# Mutating a nanobody against bacterial ribosomal protein uL22

Target, large ribosomal subunit protein uL22: MQMQARYIPSEYRALYRYARISPRKARLVVDVVRNKQVDEALAILSTMPHRAARMVEKVIASALANAIDQQEPDPKKLHVVKIWVDEGPRLKRLRPISRGMATIIQRRMCHIGVHLGYPERG

Starting nanobody (VHH): EVQLVESGGGLVQPGGSLTLSCAASGFVFRVFDMAWYRQAPGKKRELVAGILSSGGTDYMDSVKGRFTISRDNAKNSVYLQMNSLRAEDTAVYYCATKFDFSDSFYEEDFKLWGQGTLVTVSS

Modelled complex:
Amino acid sequence: MQMQARYIPSEYRALYRYARISPRKARLVVDVVRNKQVDEALAILSTMPHRAARMVEKVIASALANAIDQQEPDPKKLHVVKIWVDEGPRLKRLRPISRGMATIIQRRMCHIGVHLGYPERG
Amino acid sequence: EVQLVESGGGLVQPGGSLTLSCAASGFVFRVFDMAWYRQAPGKKRELVAGILSSGGTDYMDSVKGRFTISRDNAKNSVYLQMNSLRAEDTAVYYCATKFDFSDSFYEEDFKLWGQGTLVTVSS
Repeated sequence: MQMQARYIPSEYRALYRYARISPRKARLVVDVVRNKQVDEALAILSTMPHRAARMVEKVIASALANAIDQQEPDPKKLHVVKIWVDEGPRLKRLRPISRGMATIIQRRMCHIGVHLGYPERG
Repeated sequence: EVQLVESGGGLVQPGGSLTLSCAASGFVFRVFDMAWYRQAPGKKRELVAGILSSGGTDYMDSVKGRFTISRDNAKNSVYLQMNSLRAEDTAVYYCATKFDFSDSFYEEDFKLWGQGTLVTVSS
């Protein structure tokens, strides 16, 4: 039986709630950067033209700001140890179709969360 | 050593020009919004100009058309080009870094500040 002797490194977290992007589009972006070192993740994101990439950059940057506030010695070396997208509420909008008639369309939102830290190794 | 270091301040005559520089180190500069603030003796610190990580800019009314904020992400630097300087522009100018999800430049959202550089406009 192995005694618990492992250290969990400090984690730095951020949550971008009510992002105005569909969960599907956001997931495509977060999947690319999961488990990457922050430098590499931000470099990859910088090459992506998607609006979701700008949003994921902002959530990673927010977690980096928390790391700086907590005096992390080398924030660029942190990894994206957890990143996820939760489905958010939908915005209902009326869209005119003809002759005073309208249909209801829904605009999707999501929540994007990130933890920065160091990878676990056994 | 996360820091902002301003430079380029000095004494200049009315109508003159100065370029302020702010060098950032120890963090991923390109993802942060940046601003220049100034504080004259006996006055509250006020926003001069801001620049978002996306490149969008905003200026206080009294400097609009005279000052230009810019950034160079390759050099981790932000600049303030000040033209047509007036006596009322005399102040200590501070570079600051903001991070949140808004596009606003509220002073309380800026987490990292430089030590300031003095600009004096007088004959």

Numbering is sequential along each chain and follows no antibody scheme. All structures here are predicted, and every binding outcome is computed from them rather than measured.

The site on uL22 is mostly helical. In the binder's CDR1, Val28, Arg30 and Val31 gather around target Leu42, while Phe27 joins framework Val2 against target Ile68. In CDR3, Phe99 rests on target Ala65, and Phe101 lies among target Tyr16, Lys58, Val59 and Ser62. Each mutant is built on and compared with the template, the best design so far.

## V28P

Introduced into the binder, V28P gives a predicted affinity that is greatly improved. Proline keeps valine's contacts with target Leu42 and Lys76 and also reaches Leu64. The side chain of binder Arg30 shifts from target Leu42 to Ser46. The ring probably fits this nonpolar patch better and may stiffen CDR1. This mutant becomes the template.

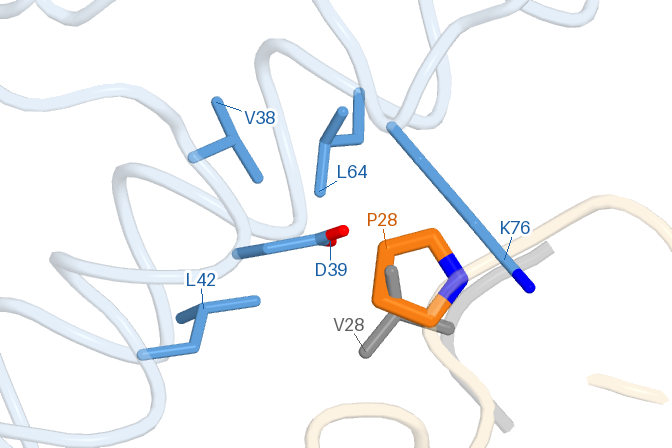
V28P, with the old side chain gray, the new one orange, and target Val38, Asp39, Leu42, Leu64 and Lys76 blue. Each close-up shows one of several predicted models, with close polar atoms joined by dashes; the description keeps to bonds found in a majority of the models.

## P28S

The P28S mutant should bind far less tightly than the template. Serine gives up proline's contacts with target Leu42, Leu64 and Lys76 and only grazes Asp39. Binder Arg30 also loses its salt bridge to target Glu57. A small hydroxyl side chain seems poor cover for the leucines, and Pro28 stays.

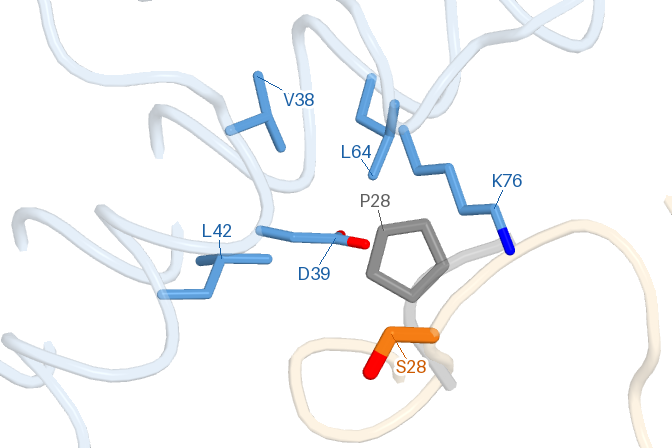
P28S beside target Asp39, Leu42, Leu64 and Lys76.

## R30W

Predicted affinity for the R30W mutant goes down sharply. Arginine hydrogen-bonds to the backbone of target Leu42, leans on Ser46 and pairs with Glu57, whereas tryptophan cannot be placed reliably. A rigid, neutral ring presumably cannot reproduce that polar network.

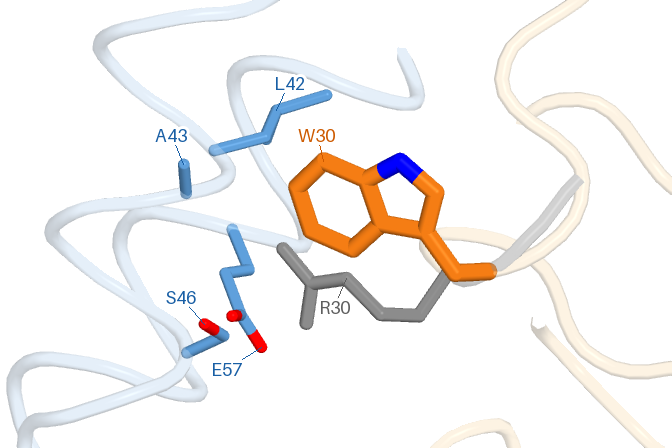
R30W laid onto the template's pose, near target Leu42, Ala43, Ser46 and Glu57.

## V31Y/D103T

Logged V31Y/D103T. Predicted affinity: much worsened. In the template, Val31 fits against target Leu42, Glu57 and Ala61, and CDR3 Asp103 forms a salt bridge with target Lys58. Neither replacement has a dependable modelled position. Crowding by tyrosine and loss of the charge pair are both plausible, but their effects cannot be separated.

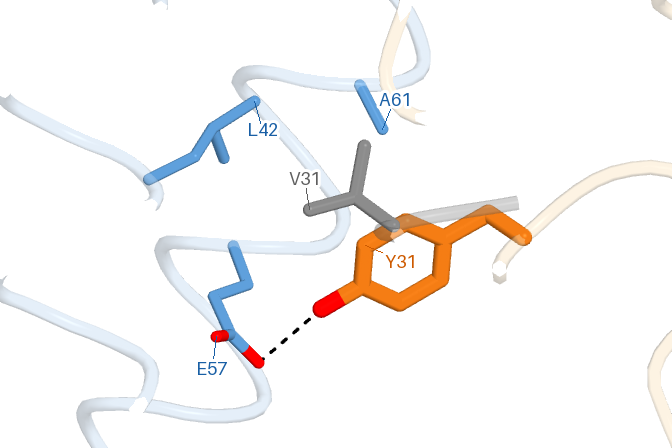
V31Y with target Leu42, Glu57 and Ala61.

## R30S

If the binder is given R30S, it will likely bind much worse. The placement of serine is uncertain, but it lacks the charge and probably the reach that let arginine link target Glu57 and the Leu42 backbone. A small residue is thus no substitute either.

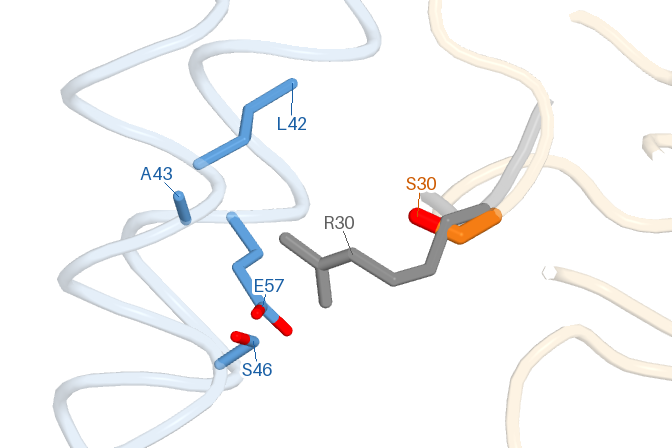
R30S near target Leu42, Ala43, Ser46 and Glu57.

## F101E

Status of F101E: computed affinity greatly diminished versus the template. Phenylalanine lies between strand residue Tyr16 and helical Lys58, Val59 and Ser62 of the target, with a backbone hydrogen bond to Lys58. Glutamate finds no reliable position. Despite the nearby lysine, this spot appears to prefer a nonpolar ring to a carboxylate.

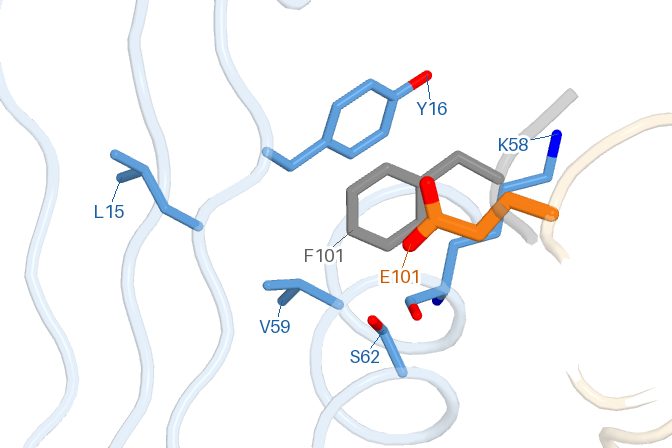
F101E among target Leu15, Tyr16, Lys58, Val59 and Ser62.

## G26N/D33N

Introduced together, G26N/D33N give a predicted affinity that is severely compromised. In the template's CDR1, Gly26 only brushes target Pro75 and Lys76, and Asp33 has no consistent target partner. Neither asparagine is placed with confidence. The contacts do not explain the loss, though either mutation might alter the loop's shape.

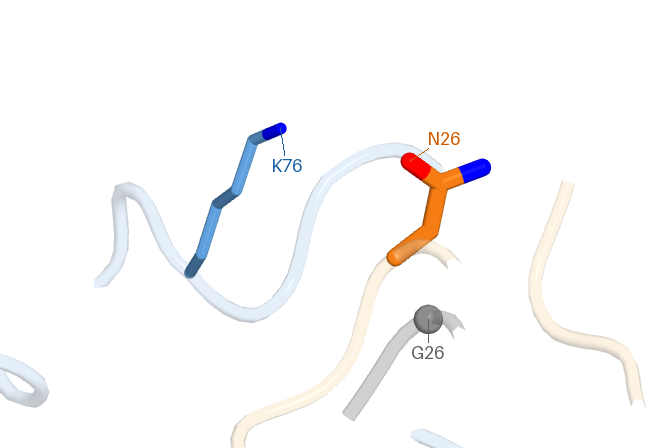
G26N beside target Lys76.

## R30E

The R30E mutant should bind far more weakly than the template. Its geometry is unresolved, but the mutation puts an acid where arginine pairs with target Glu57, probably turning attraction into repulsion.

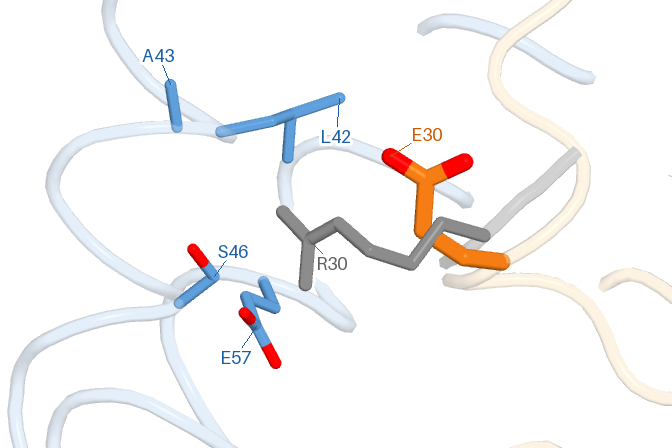
R30E near target Leu42, Ala43, Ser46 and Glu57.

## P28T

Predicted affinity for the P28T mutant falls steeply. Proline's fit against target Leu42, Leu64 and Lys76 gives way to an uncertain arrangement. Like serine, threonine adds a hydroxyl and frees the backbone, and either change could be costly here.

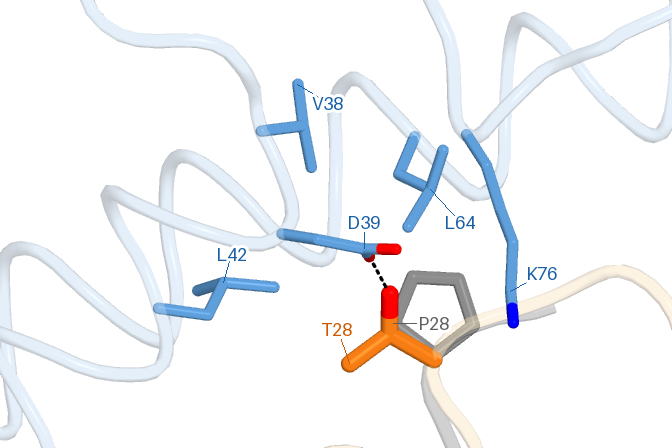
P28T with target Val38, Asp39, Leu42, Leu64 and Lys76.

## P28E/R30D

Logged P28E/R30D. Expected affinity: much lower. Neither acid is modelled with confidence. The mutant removes both the proline against target Leu42 and Leu64 and the arginine paired with target Glu57. The loss agrees with the single mutants at these positions but cannot be apportioned.

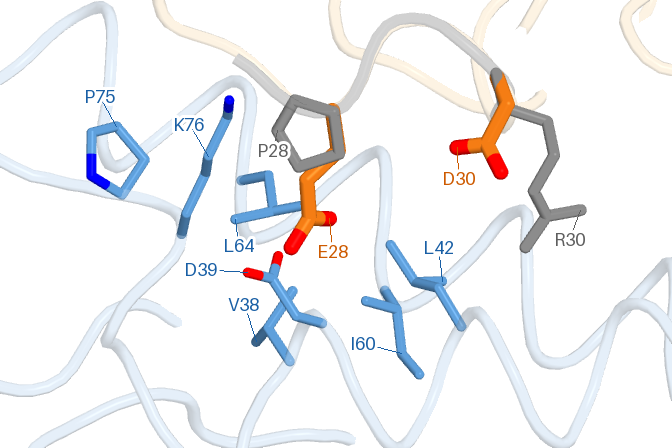
P28E/R30D laid onto the template's pose, with target residues including Asp39, Leu42, Ile60, Leu64 and Lys76.

## G26V

Given G26V, the binder will likely bind much worse. Where glycine makes only light contact, valine meets target Asp74 and forms a backbone-to-backbone hydrogen bond with Lys76. Binder Ser25 and Arg30 gain hydrogen bonds to target Lys76 and Ser46, respectively. However, binder Pro28 leaves target Leu64, and Arg30 loses its packing against target Ser46 and its bridge to Glu57. The new contacts seem to displace more valuable ones, so the template still carries only V28P.

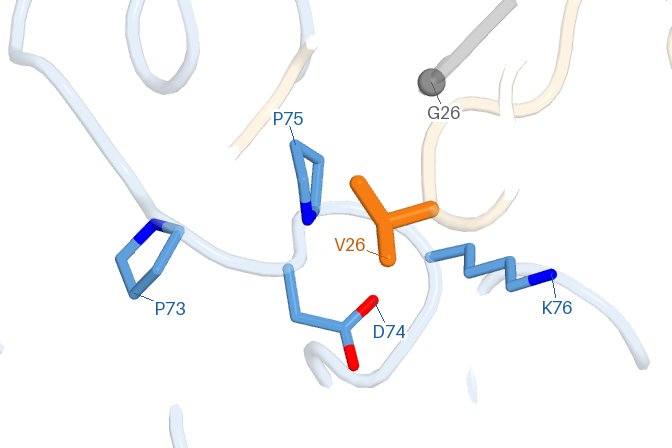
G26V alongside target Pro73, Asp74, Pro75 and Lys76.

## S53V/D109N

Status of S53V/D109N: predicted affinity improved over the template. Neither position 53 in CDR2 nor position 109 in CDR3 touches the target consistently, before or after. Contacts therefore do not explain the gain, and neither mutation can be credited alone. Both are carried forward.

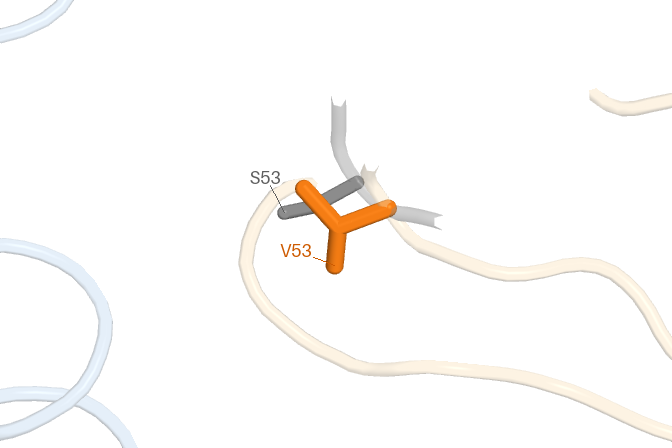
S53V, with no target residue close enough to be drawn.

## F99R

Introduced into the binder, F99R leaves predicted affinity roughly conserved. Phenylalanine in this template contacts target Ala65, Ile68 and Asp69. Arginine instead lies along target Ala61, Ser62 and Lys58, close to the lysine's like charge. Binder Phe32 gains target Ile68 and binder Lys111 gains target Ala65, so gains and losses may cancel. The template is unchanged.

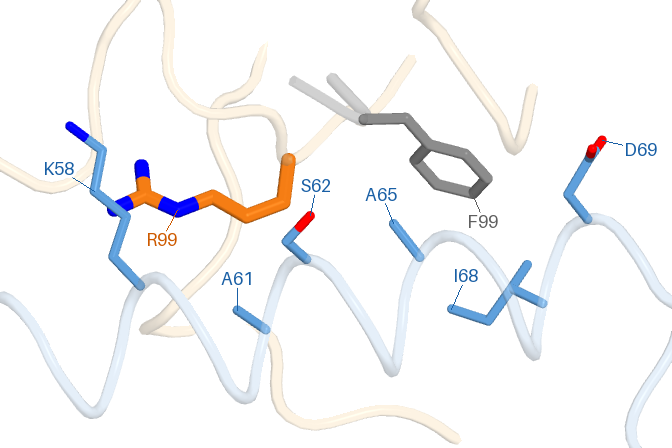
F99R with target Lys58, Ala61, Ser62, Ala65, Ile68 and Asp69.

## F99G

The F99G mutant should bind more tightly than the template. Glycine surrenders the ring's contacts and merely skims target Ala61, Ser62 and Ala65. However, binder Phe32 and Leu112 now reach target Ile68, and binder Asp103 regains the salt bridge to target Lys58 seen in an earlier template. Removing bulk apparently lets other residues settle against the helix. Gly99 joins the template.

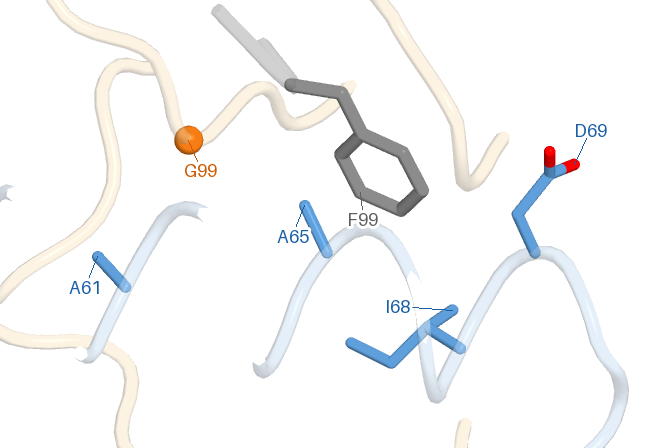
F99G facing target Ala61, Ala65, Ile68 and Asp69.

## F32S

Predicted affinity for the F32S mutant drops sharply. This CDR1 phenylalanine covers target Ala61, Leu64, Ala65 and Ile68, whereas serine holds no lasting contact. The binder shifts: Phe27 loses target Ile68, and Pro28 trades target Leu64 and Lys76 for Ala61. Binder Arg30 gains a hydrogen bond to the backbone of target Ser46 but nears the target's positive Arg54. The ring seems to anchor CDR1 on the helix's nonpolar face.

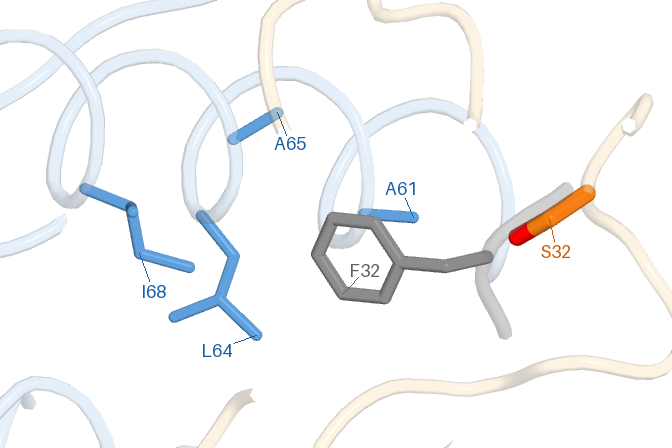
F32S facing target Ala61, Leu64, Ala65 and Ile68.

## K111E

Logged K111E. Modelled affinity: greatly worsened. Either side chain at this CDR3 position contacts target Ala65 and Asp69, and in the mutant binder Phe101 even gains a backbone hydrogen bond to target Lys58. Charge is the likely cause, since an acid replaces a base beside target Asp69.

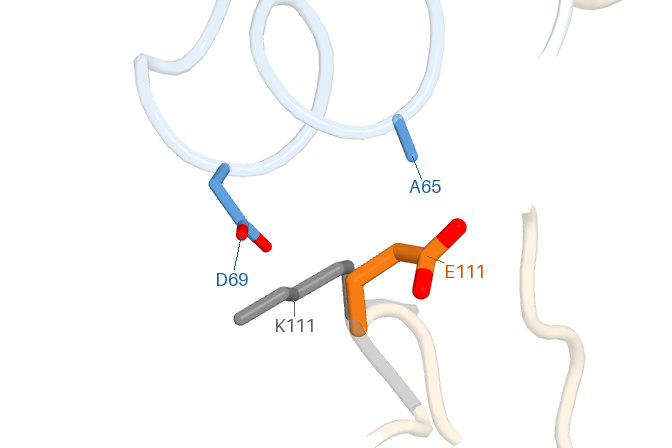
K111E beside target Ala65 and Asp69.

## G99Y/F101Y

With G99Y/F101Y, the binder is expected to bind much worse. Tyr99 presses on target Ala65, which glycine only skims, and binder Phe32 loses target Ile68. Tyr101 keeps phenylalanine's contacts with target Tyr16, Lys58 and Ser62 but loses Leu15 and Val59. Renewed bulk at 99, the added hydroxyl at 101, or both may be responsible. Neither mutation is kept.

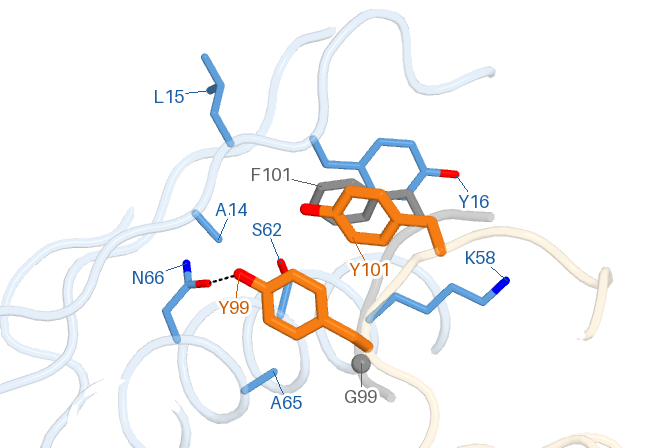
G99Y/F101Y with target residues including Leu15, Tyr16, Lys58, Ser62 and Ala65.

## V28P/S53V/F99G/D109N and what uL22 wants

The best design carries V28P/S53V/F99G/D109N. Its interface is modelled with confidence, and it is predicted to bind far better than the starting nanobody.

Final sequence: EVQLVESGGGLVQPGGSLTLSCAASGFPFRVFDMAWYRQAPGKKRELVAGILVSGGTDYMDSVKGRFTISRDNAKNSVYLQMNSLRAEDTAVYYCATKGDFSDSFYEENFKLWGQGTLVTVSS

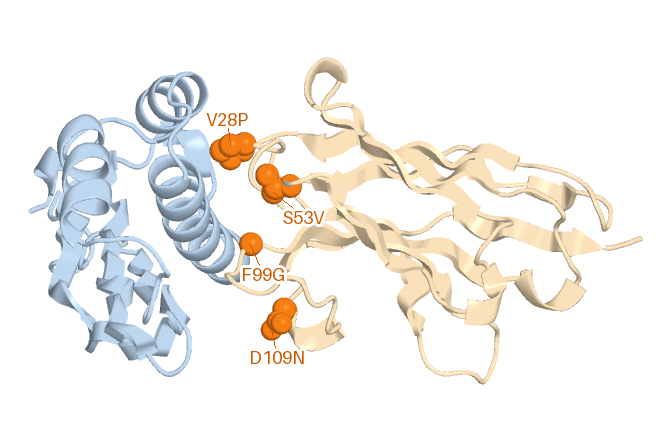
The whole final complex, with the target pale blue, the binder pale orange and side chains that differ from the start as orange spheres.

The predictions favor nonpolar cover for the target's helical face. In the binder's CDR1, that means a compact Pro28 against target Leu42 and Leu64, Val31 against target Leu42 and Ala61, and an aromatic Phe32 along the target helix from Ala61 to Ile68. Binder Val2, Phe27 and Leu112 also surround target Ile68. In CDR3, Phe101 supplies a hydrophobic ring between the target's strand and helix, and Gly99 appears to leave room for neighbouring contacts.

Complementary charges flank this core: binder Arg30 with target Glu57, binder Lys111 near target Asp69, and binder Asp103 with target Lys58, though the last is never tested alone. S53V/D109N is favored as a pair, for reasons the contacts do not reveal.

The predictions disfavor replacing binder Arg30, putting polar residues at 28 or serine at 32, and placing acids at 101 or 111. They also favor keeping glycine at 26 and 99, where a larger side chain can make contacts of its own at the apparent expense of its neighbours.